# Tracing substitutions in a nanobody against a DUF2513 protein

The target was a DUF2513 domain-containing protein from Limosilactobacillus equigenerosi, possibly one domain of it: MKLNPDCIRDLLLRVEETTDFTTSATPSNFRPLLDKYSGNEILYHLKQCEQSGLIEIKFTAGYSFIIRDLTPAGHNFLANIRQIDNWSKIKDRAKKVGSFSLDVLKSIAVDVITKKLN

The starting nanobody was: QVQLVESGGGLVQAGGSLRLSCAASGFTGEYLVEHWYRQAPGKEREWVAAIMAEFGLIHYADSVKGRFTISRDNAKNTVYLQMNSLKPEDTAVYYCNVEGDYKEGTIRNYWGQGTQVTVSA

Computed backbone of the complex, before any changes:
């Protein structure tokens, strides 16, 4: 499946919105995103976020899940991509590089934010 | 407390059909995944099918694809296994299993007591 960076951003925003110290996110918390993304697309991108160290997730039998929280790295990446103008620039640069991998998105996001702070 | 009650098992000739039901009660959390398993005498328990209703995702073991259909009635908290084109090798006790987030993100697994399916040649 092709990586969809907007799916990644929407998932991370939803995790932030639905988790706290005593509250985990479950599939029902992602029901609003089914208007935009299929269930398989959501699961694929949650796995990508896990493999990149952005979320603390447990997959169950039958490919269901419970998300405990964003990781510290997940919070940092989300802070860098939250603003829509920055996100548009990050996506444009990732497209020019030819990759929407999370390693590429993370690197570009840091660069875009660092240039705005100067 | 949480109870799972299977029904619909019985004796059927090869090529016939049965519909199994699993009614769940006493859950206060979210249903994460519902499964059917089966166990033939002297064999290990075998996974058959799964449904994750929130995402509309359904999975089958290769041995039952195209013959069995899992479905769910959300209003009744009941999961079904429609079994068509039954073969003698489908003879087993069929169990439902529910993975549920019962409280505070704790995943719990619940098992029914099983229903016997016997397929005669």
């Amino acid at each position: 499946m092709k990586l969809n960076p907007d799916c990644i951003r929407d998932l991370l925003l939803r995790v932030e919105e639905t988790t706290d110290f005593t509250t985990s996110a479950t599939p029902s918390n992602f029901r609003p995103l089914l208007d935009k993304y299929s269930g398989n697309e959501i699961l694929y991108h949650l796995k990508q976020c896990e493999q990149s160290g952005l979320i603390e997730i447990k997959f169950t039998a039958g490919y269901s899940f419970i998300i405990r929280d964003l990781t510290p790295a997940g919070h940092n990446f989300l802070a860098n991509i939250r603003q829509i103008d920055n996100w548009s620039k990050i996506k444009d640069r990732a497209k020019k590089v030819g990759s929407f991998s999370l390693d590429v998105l993370k690197s570009i996001a840091v660069d875009v934010i660092t240039k705005k702070l100067n | 407390q949480v109870q799972l009650v299977e029904s619909g098992g019985g004796l059927v000739q090869a090529g016939g059909s049965l519909r199994l039901s699993c009614a769940a009660s006493g859950f206060t959390g979210e249903y994460l995944v519902e499964h059917w398993y089966r166990q033939a005498p002297g064999k290990e328990r075998e996974w058959v099918a799964a449904i994750m209703a929130e995402f509309g995702l359904i999975h089958y073991a290769d041995s039952v694809k195209g013959r069995f259909t899992i479905s769910r009635d959300n209003a009744k908290n009941t999961v079904y296994l429609q079994m068509n084109s039954l073969k003698p090798e489908d003879t087993a006790v069929y169990y439902c299993n529910v993975e549920g987030d019962y409280k505070e993100g704790t995943i719990r697994n619940y098992w029914g007591q099983g229903t016997q399916v016997t397929v005669s040649a």

The target site combined helical residues, including P27, R31 and G39 to L43, with strand and loop residues around T22 to T26 and K58 to I66. Numbering is sequential along each chain, rather than following an antibody scheme. Every structure and every gain, loss or tie here was computed, not measured.

Each variant was compared with the parent sequence, the best design up to that point. Substituted positions always belong to the binder.

## 1. Y to S at position 31 and K to R at position 103

Neither Y31 in CDR1 nor K103 in CDR3 touched the target steadily. The variant was superior by the score and became the parent sequence. The new residues also lacked steady contacts, leaving the gain unexplained, and neither can be credited alone.

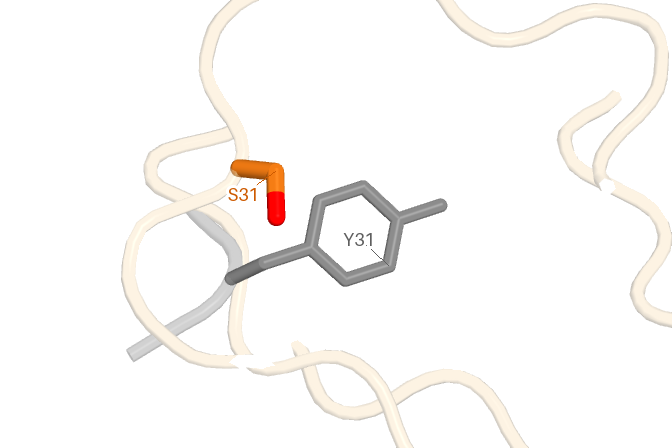
Y to S at position 31, with no target residue near enough to draw; close-ups show old side chains in gray, new ones in orange and target residues in blue. Only one of the repeated predictions is pictured each time, with dashes for its possible hydrogen bonds; the text goes by what most predictions agree on, which may be fewer bonds.

## 2. L to K at position 32 and G to I at position 105

L32 in CDR1 rested against target P27, while G105 in CDR3 grazed target S24. The pair proved inferior and was dropped. K32 had no steady partner, and I105 only brushed the target. Losing a nonpolar contact may have hurt, but the two effects cannot be separated.

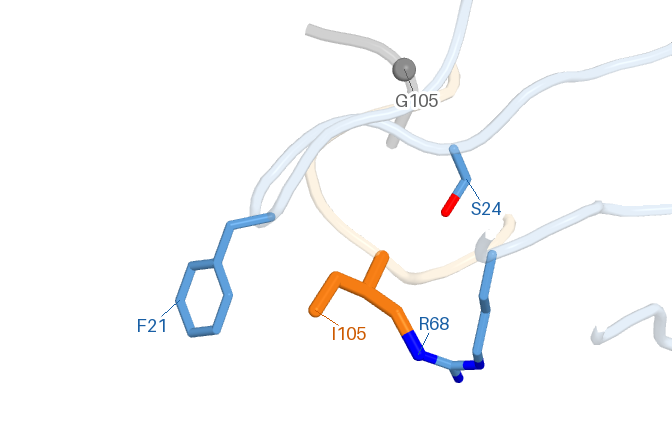
G to I at position 105, with target F21, S24 and R68.

## 3. E to P at position 104

E104 in CDR3 only skimmed target T23. The score was essentially unchanged, so the parent sequence stayed. P104 made no steady contact, suggesting that the glutamate had contributed little.

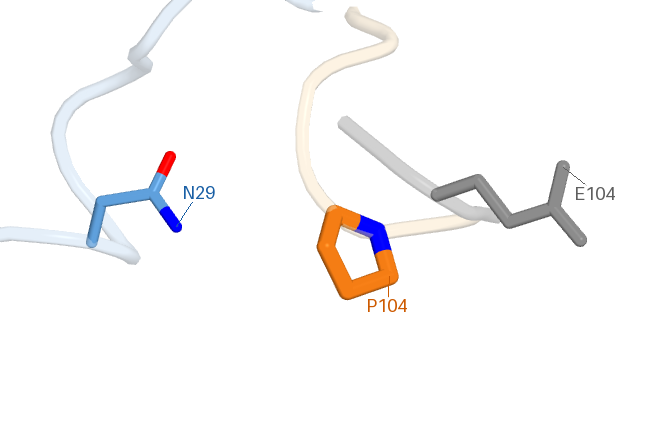
E to P at position 104, with target N29.

## 4. L to A at position 57

L57 in CDR2 lay against target N40 and L43. Alanine was far inferior by the score and was rejected. No reliable pose emerged; a methyl group was probably too short to cover this helical surface.

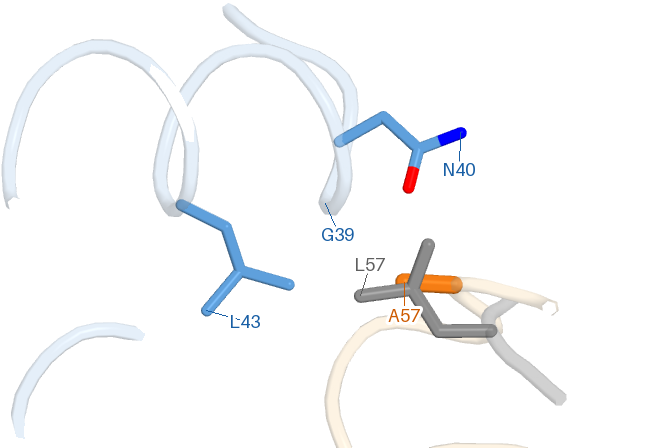
L to A at position 57, with target G39, N40 and L43.

## 5. D to F at position 101

D101 in CDR3 made glancing contact with target T26. This variant scored as superior and was carried forward. F101 nestled against target T26, P27, T60, S64 and F65, while binder S31 gained hydrogen bonds to target T26 and S28. The ring likely filled a partly nonpolar surface that a short, charged side chain suited poorly.

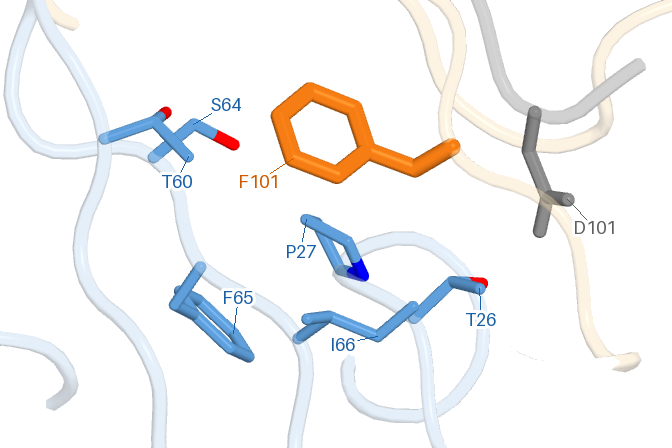
D to F at position 101, with target T26, P27, T60, S64, F65 and I66.

## 6. E to D at position 54

E54 in CDR2 touched target S28 and formed a salt bridge with target R31. Aspartate was inferior, and glutamate stayed. D54 kept the bridge and added contact with target P27, but binder F101 lost its own contact there. The shorter side chain may have held the bridge at some cost to nearby packing.

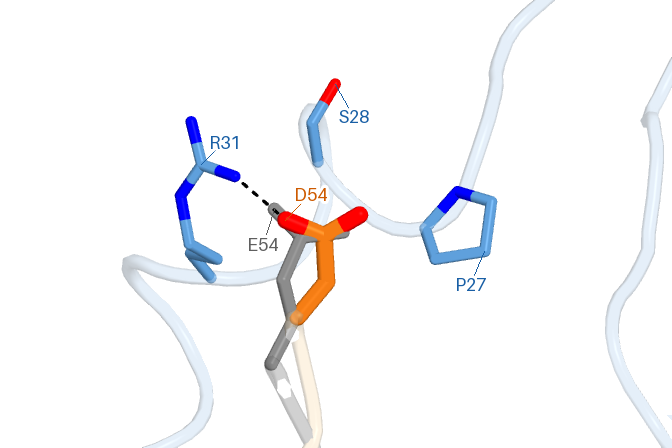
E to D at position 54, with target P27, S28 and R31.

## 7. E to D at position 30

By this stage, E30 in CDR1 only brushed target T26 and S28. The score rated the variant superior, making it the parent sequence. D30 sat against target T26 and hydrogen-bonded to it, although binder S31 lost its hydrogen bonds. A shorter, less flexible side chain plausibly held the carboxylate in place more easily.

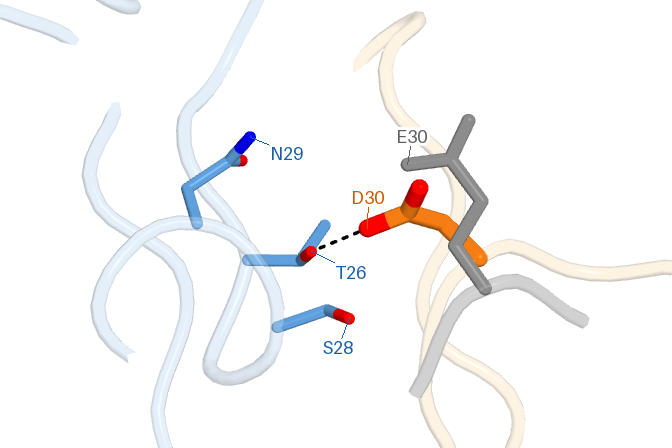
E to D at position 30, with target T26, S28 and N29.

## 8. F to G at position 55

F55 in CDR2 contacted target P27, L34, G39, I42 and F65. The variant was inferior by a wide margin and was discarded. It could not be placed on the target with confidence, presumably because removing the ring emptied a hydrophobic pocket.

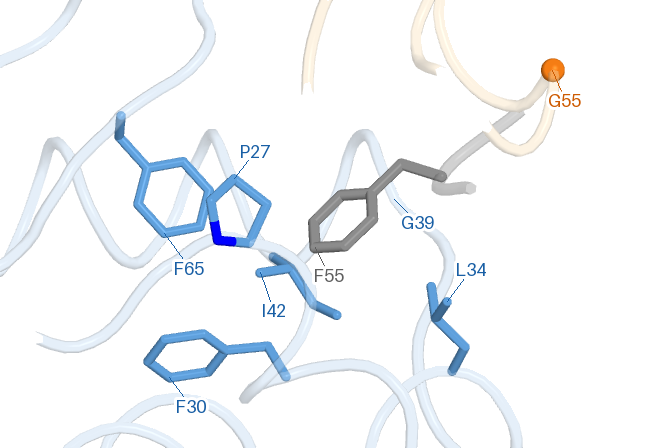
F to G at position 55, with target P27, F30, L34, G39, I42 and F65.

## 9. M to E at position 52

M52 in CDR2 leaned on target P27, S64 and F65. Glutamate scored as far inferior and was not kept. E52 made only faint contacts, and binder H35 lost touch with target A61. A charge was probably costly on this largely nonpolar patch.

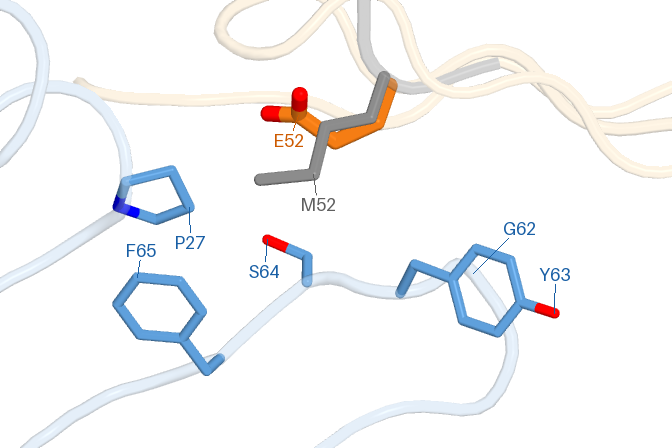
M to E at position 52, with target P27, G62, Y63, S64 and F65.

## 10. E to T at position 104

E104 now grazed target T22. The variant was about level with the parent sequence, which was retained. T104 lightly touched target T22 and S24. Together with the proline result, this suggested a tolerant, peripheral position.

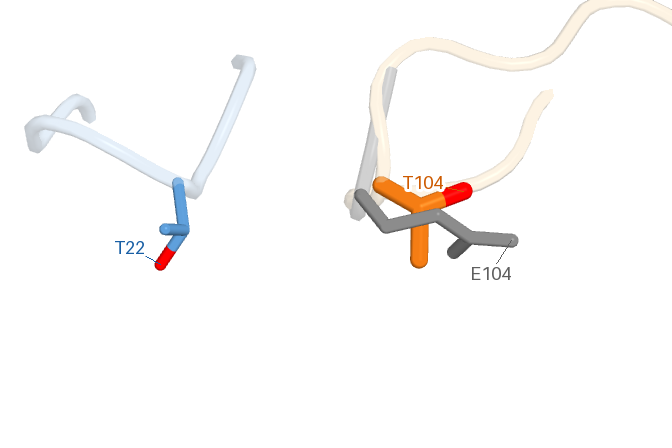
E to T at position 104, with target T22.

## 11. G to Y at position 105

G105 had slight contact with target S24 and I66. By the score, tyrosine was inferior, so it was set aside. Y105 lay against target S24, I66, I67 and R68, and its backbone hydrogen-bonded to S24. However, binder R103 lost its hold on target N29, which may have outweighed the added contacts.

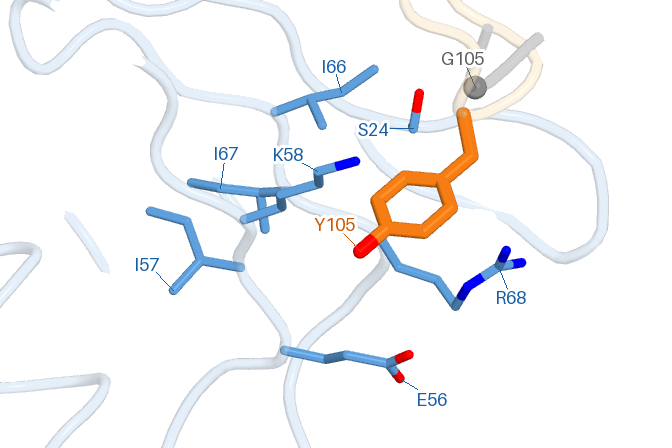
G to Y at position 105, with target residues including S24, I66, I67 and R68.

## 12. G to A at position 105

The same glycine, skimming target S24 and I66, received just a methyl group. The result was far inferior, and glycine remained. A105 hardly touched the target, and binder R103 again lost target N29. Since alanine cost more than tyrosine, bulk alone was an unlikely cause; the loop may need a backbone conformation that glycine adopts most readily.

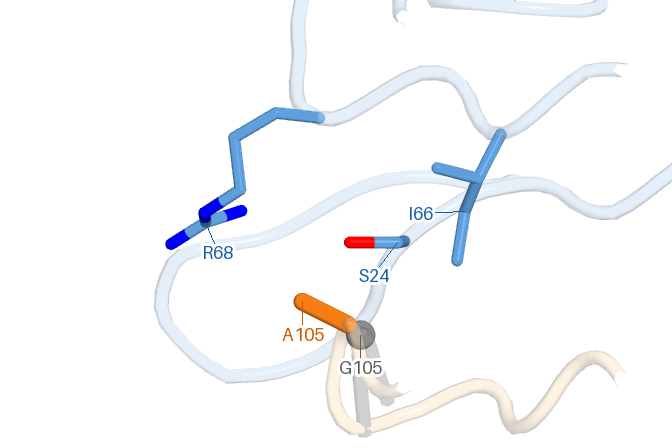
G to A at position 105, with target S24, I66 and R68.

## 13. R to H at position 103

In this parent sequence, R103 hydrogen-bonded to target N29 and the backbones of target T18 and S24, and rested on target T23. Histidine was far inferior by the score and was rejected. H103 merely grazed target T22, and the pose shifted. It probably lacked arginine's reach and multiple hydrogen-bond donors.

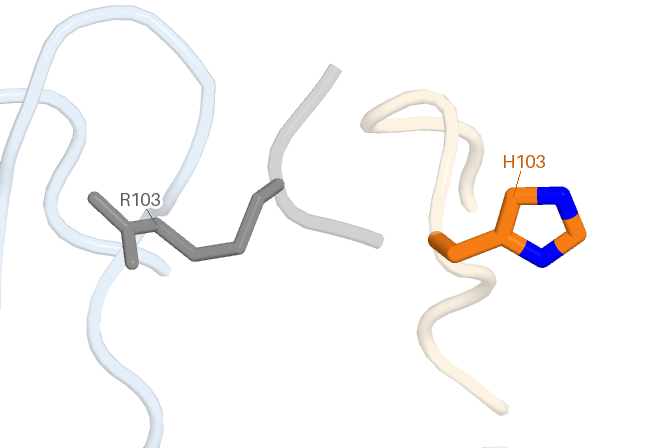
R to H at position 103, with no target residue near enough to draw.

## 14. F to V at position 101

F101 spanned target T26, P27, T60, S64 and F65. Valine came out inferior, so phenylalanine stayed. V101 retained only target T26, suggesting that this position needed size as well as hydrophobicity.

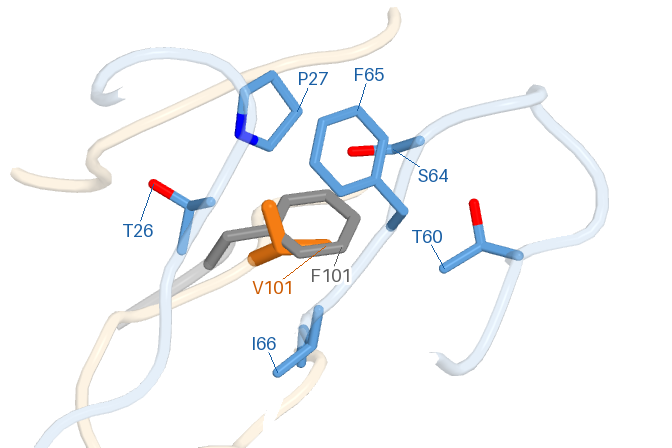
F to V at position 101, with target T26, P27, T60, S64, F65 and I66.

## 15. R to P at position 103

R103 engaged target T18, T23, S24 and N29. The proline variant was inferior and was dropped. P103 kept only the backbone-to-backbone hydrogen bond with target S24. Preserving that bond may explain why proline cost less than histidine.

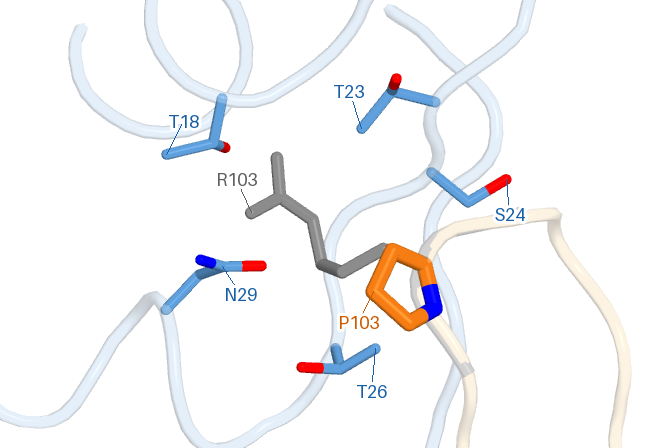
R to P at position 103, with target T18, T23, S24, T26 and N29.

## 16. A to V at position 53 and I to T at position 58

Neither CDR2 residue had a steady target contact. The pair scored as far inferior and was discarded. The replacements also lacked steady contacts, yet the pose moved and binder F101 lost target P27 and T60. One or both substitutions may have reshaped CDR2.

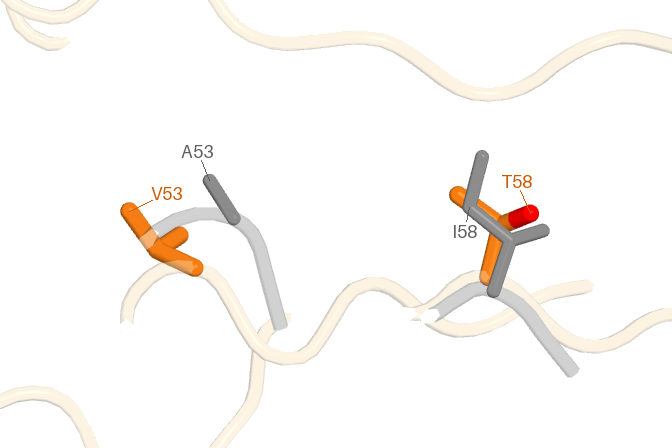
A to V at position 53 and I to T at position 58, with no target residue near enough to draw.

## What the target wants from a binder

The best design was variant 7, carrying D30, S31, F101 and R103: QVQLVESGGGLVQAGGSLRLSCAASGFTGDSLVEHWYRQAPGKEREWVAAIMAEFGLIHYADSVKGRFTISRDNAKNTVYLQMNSLKPEDTAVYYCNVEGFYREGTIRNYWGQGTQVTVSA

It was far superior to the start by the score, with a confidently predicted interface.

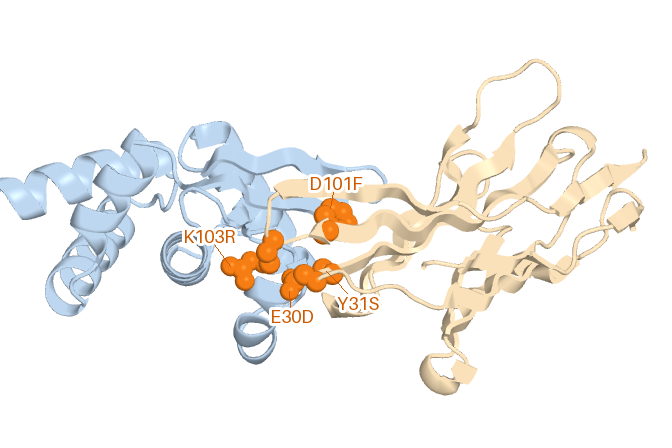
The final complex, with the target pale blue, the binder pale orange and side chains that differ from the start as orange spheres.

The predictions favor a hydrophobic core of binder M52, F55, L57 and F101, covering target P27, F65 and the helix around I42 and L43. Around it, they favor binder D30 bonding to target T26, the longer E54 pairing with target R31, and R103 reaching target N29 and the nearby backbone. Binder V33, H35, W47, H59, E99 and I107 also contacted the target's K58 to I66 stretch, but were never varied.

Binder position 104 tolerated both replacements tried, whereas 105 did best as glycine. The predictions argue against shrinking the core side chains, placing a negative charge at 52 or 101, or assuming that residues without target contacts, such as the binder's A53 and I58, can be changed freely.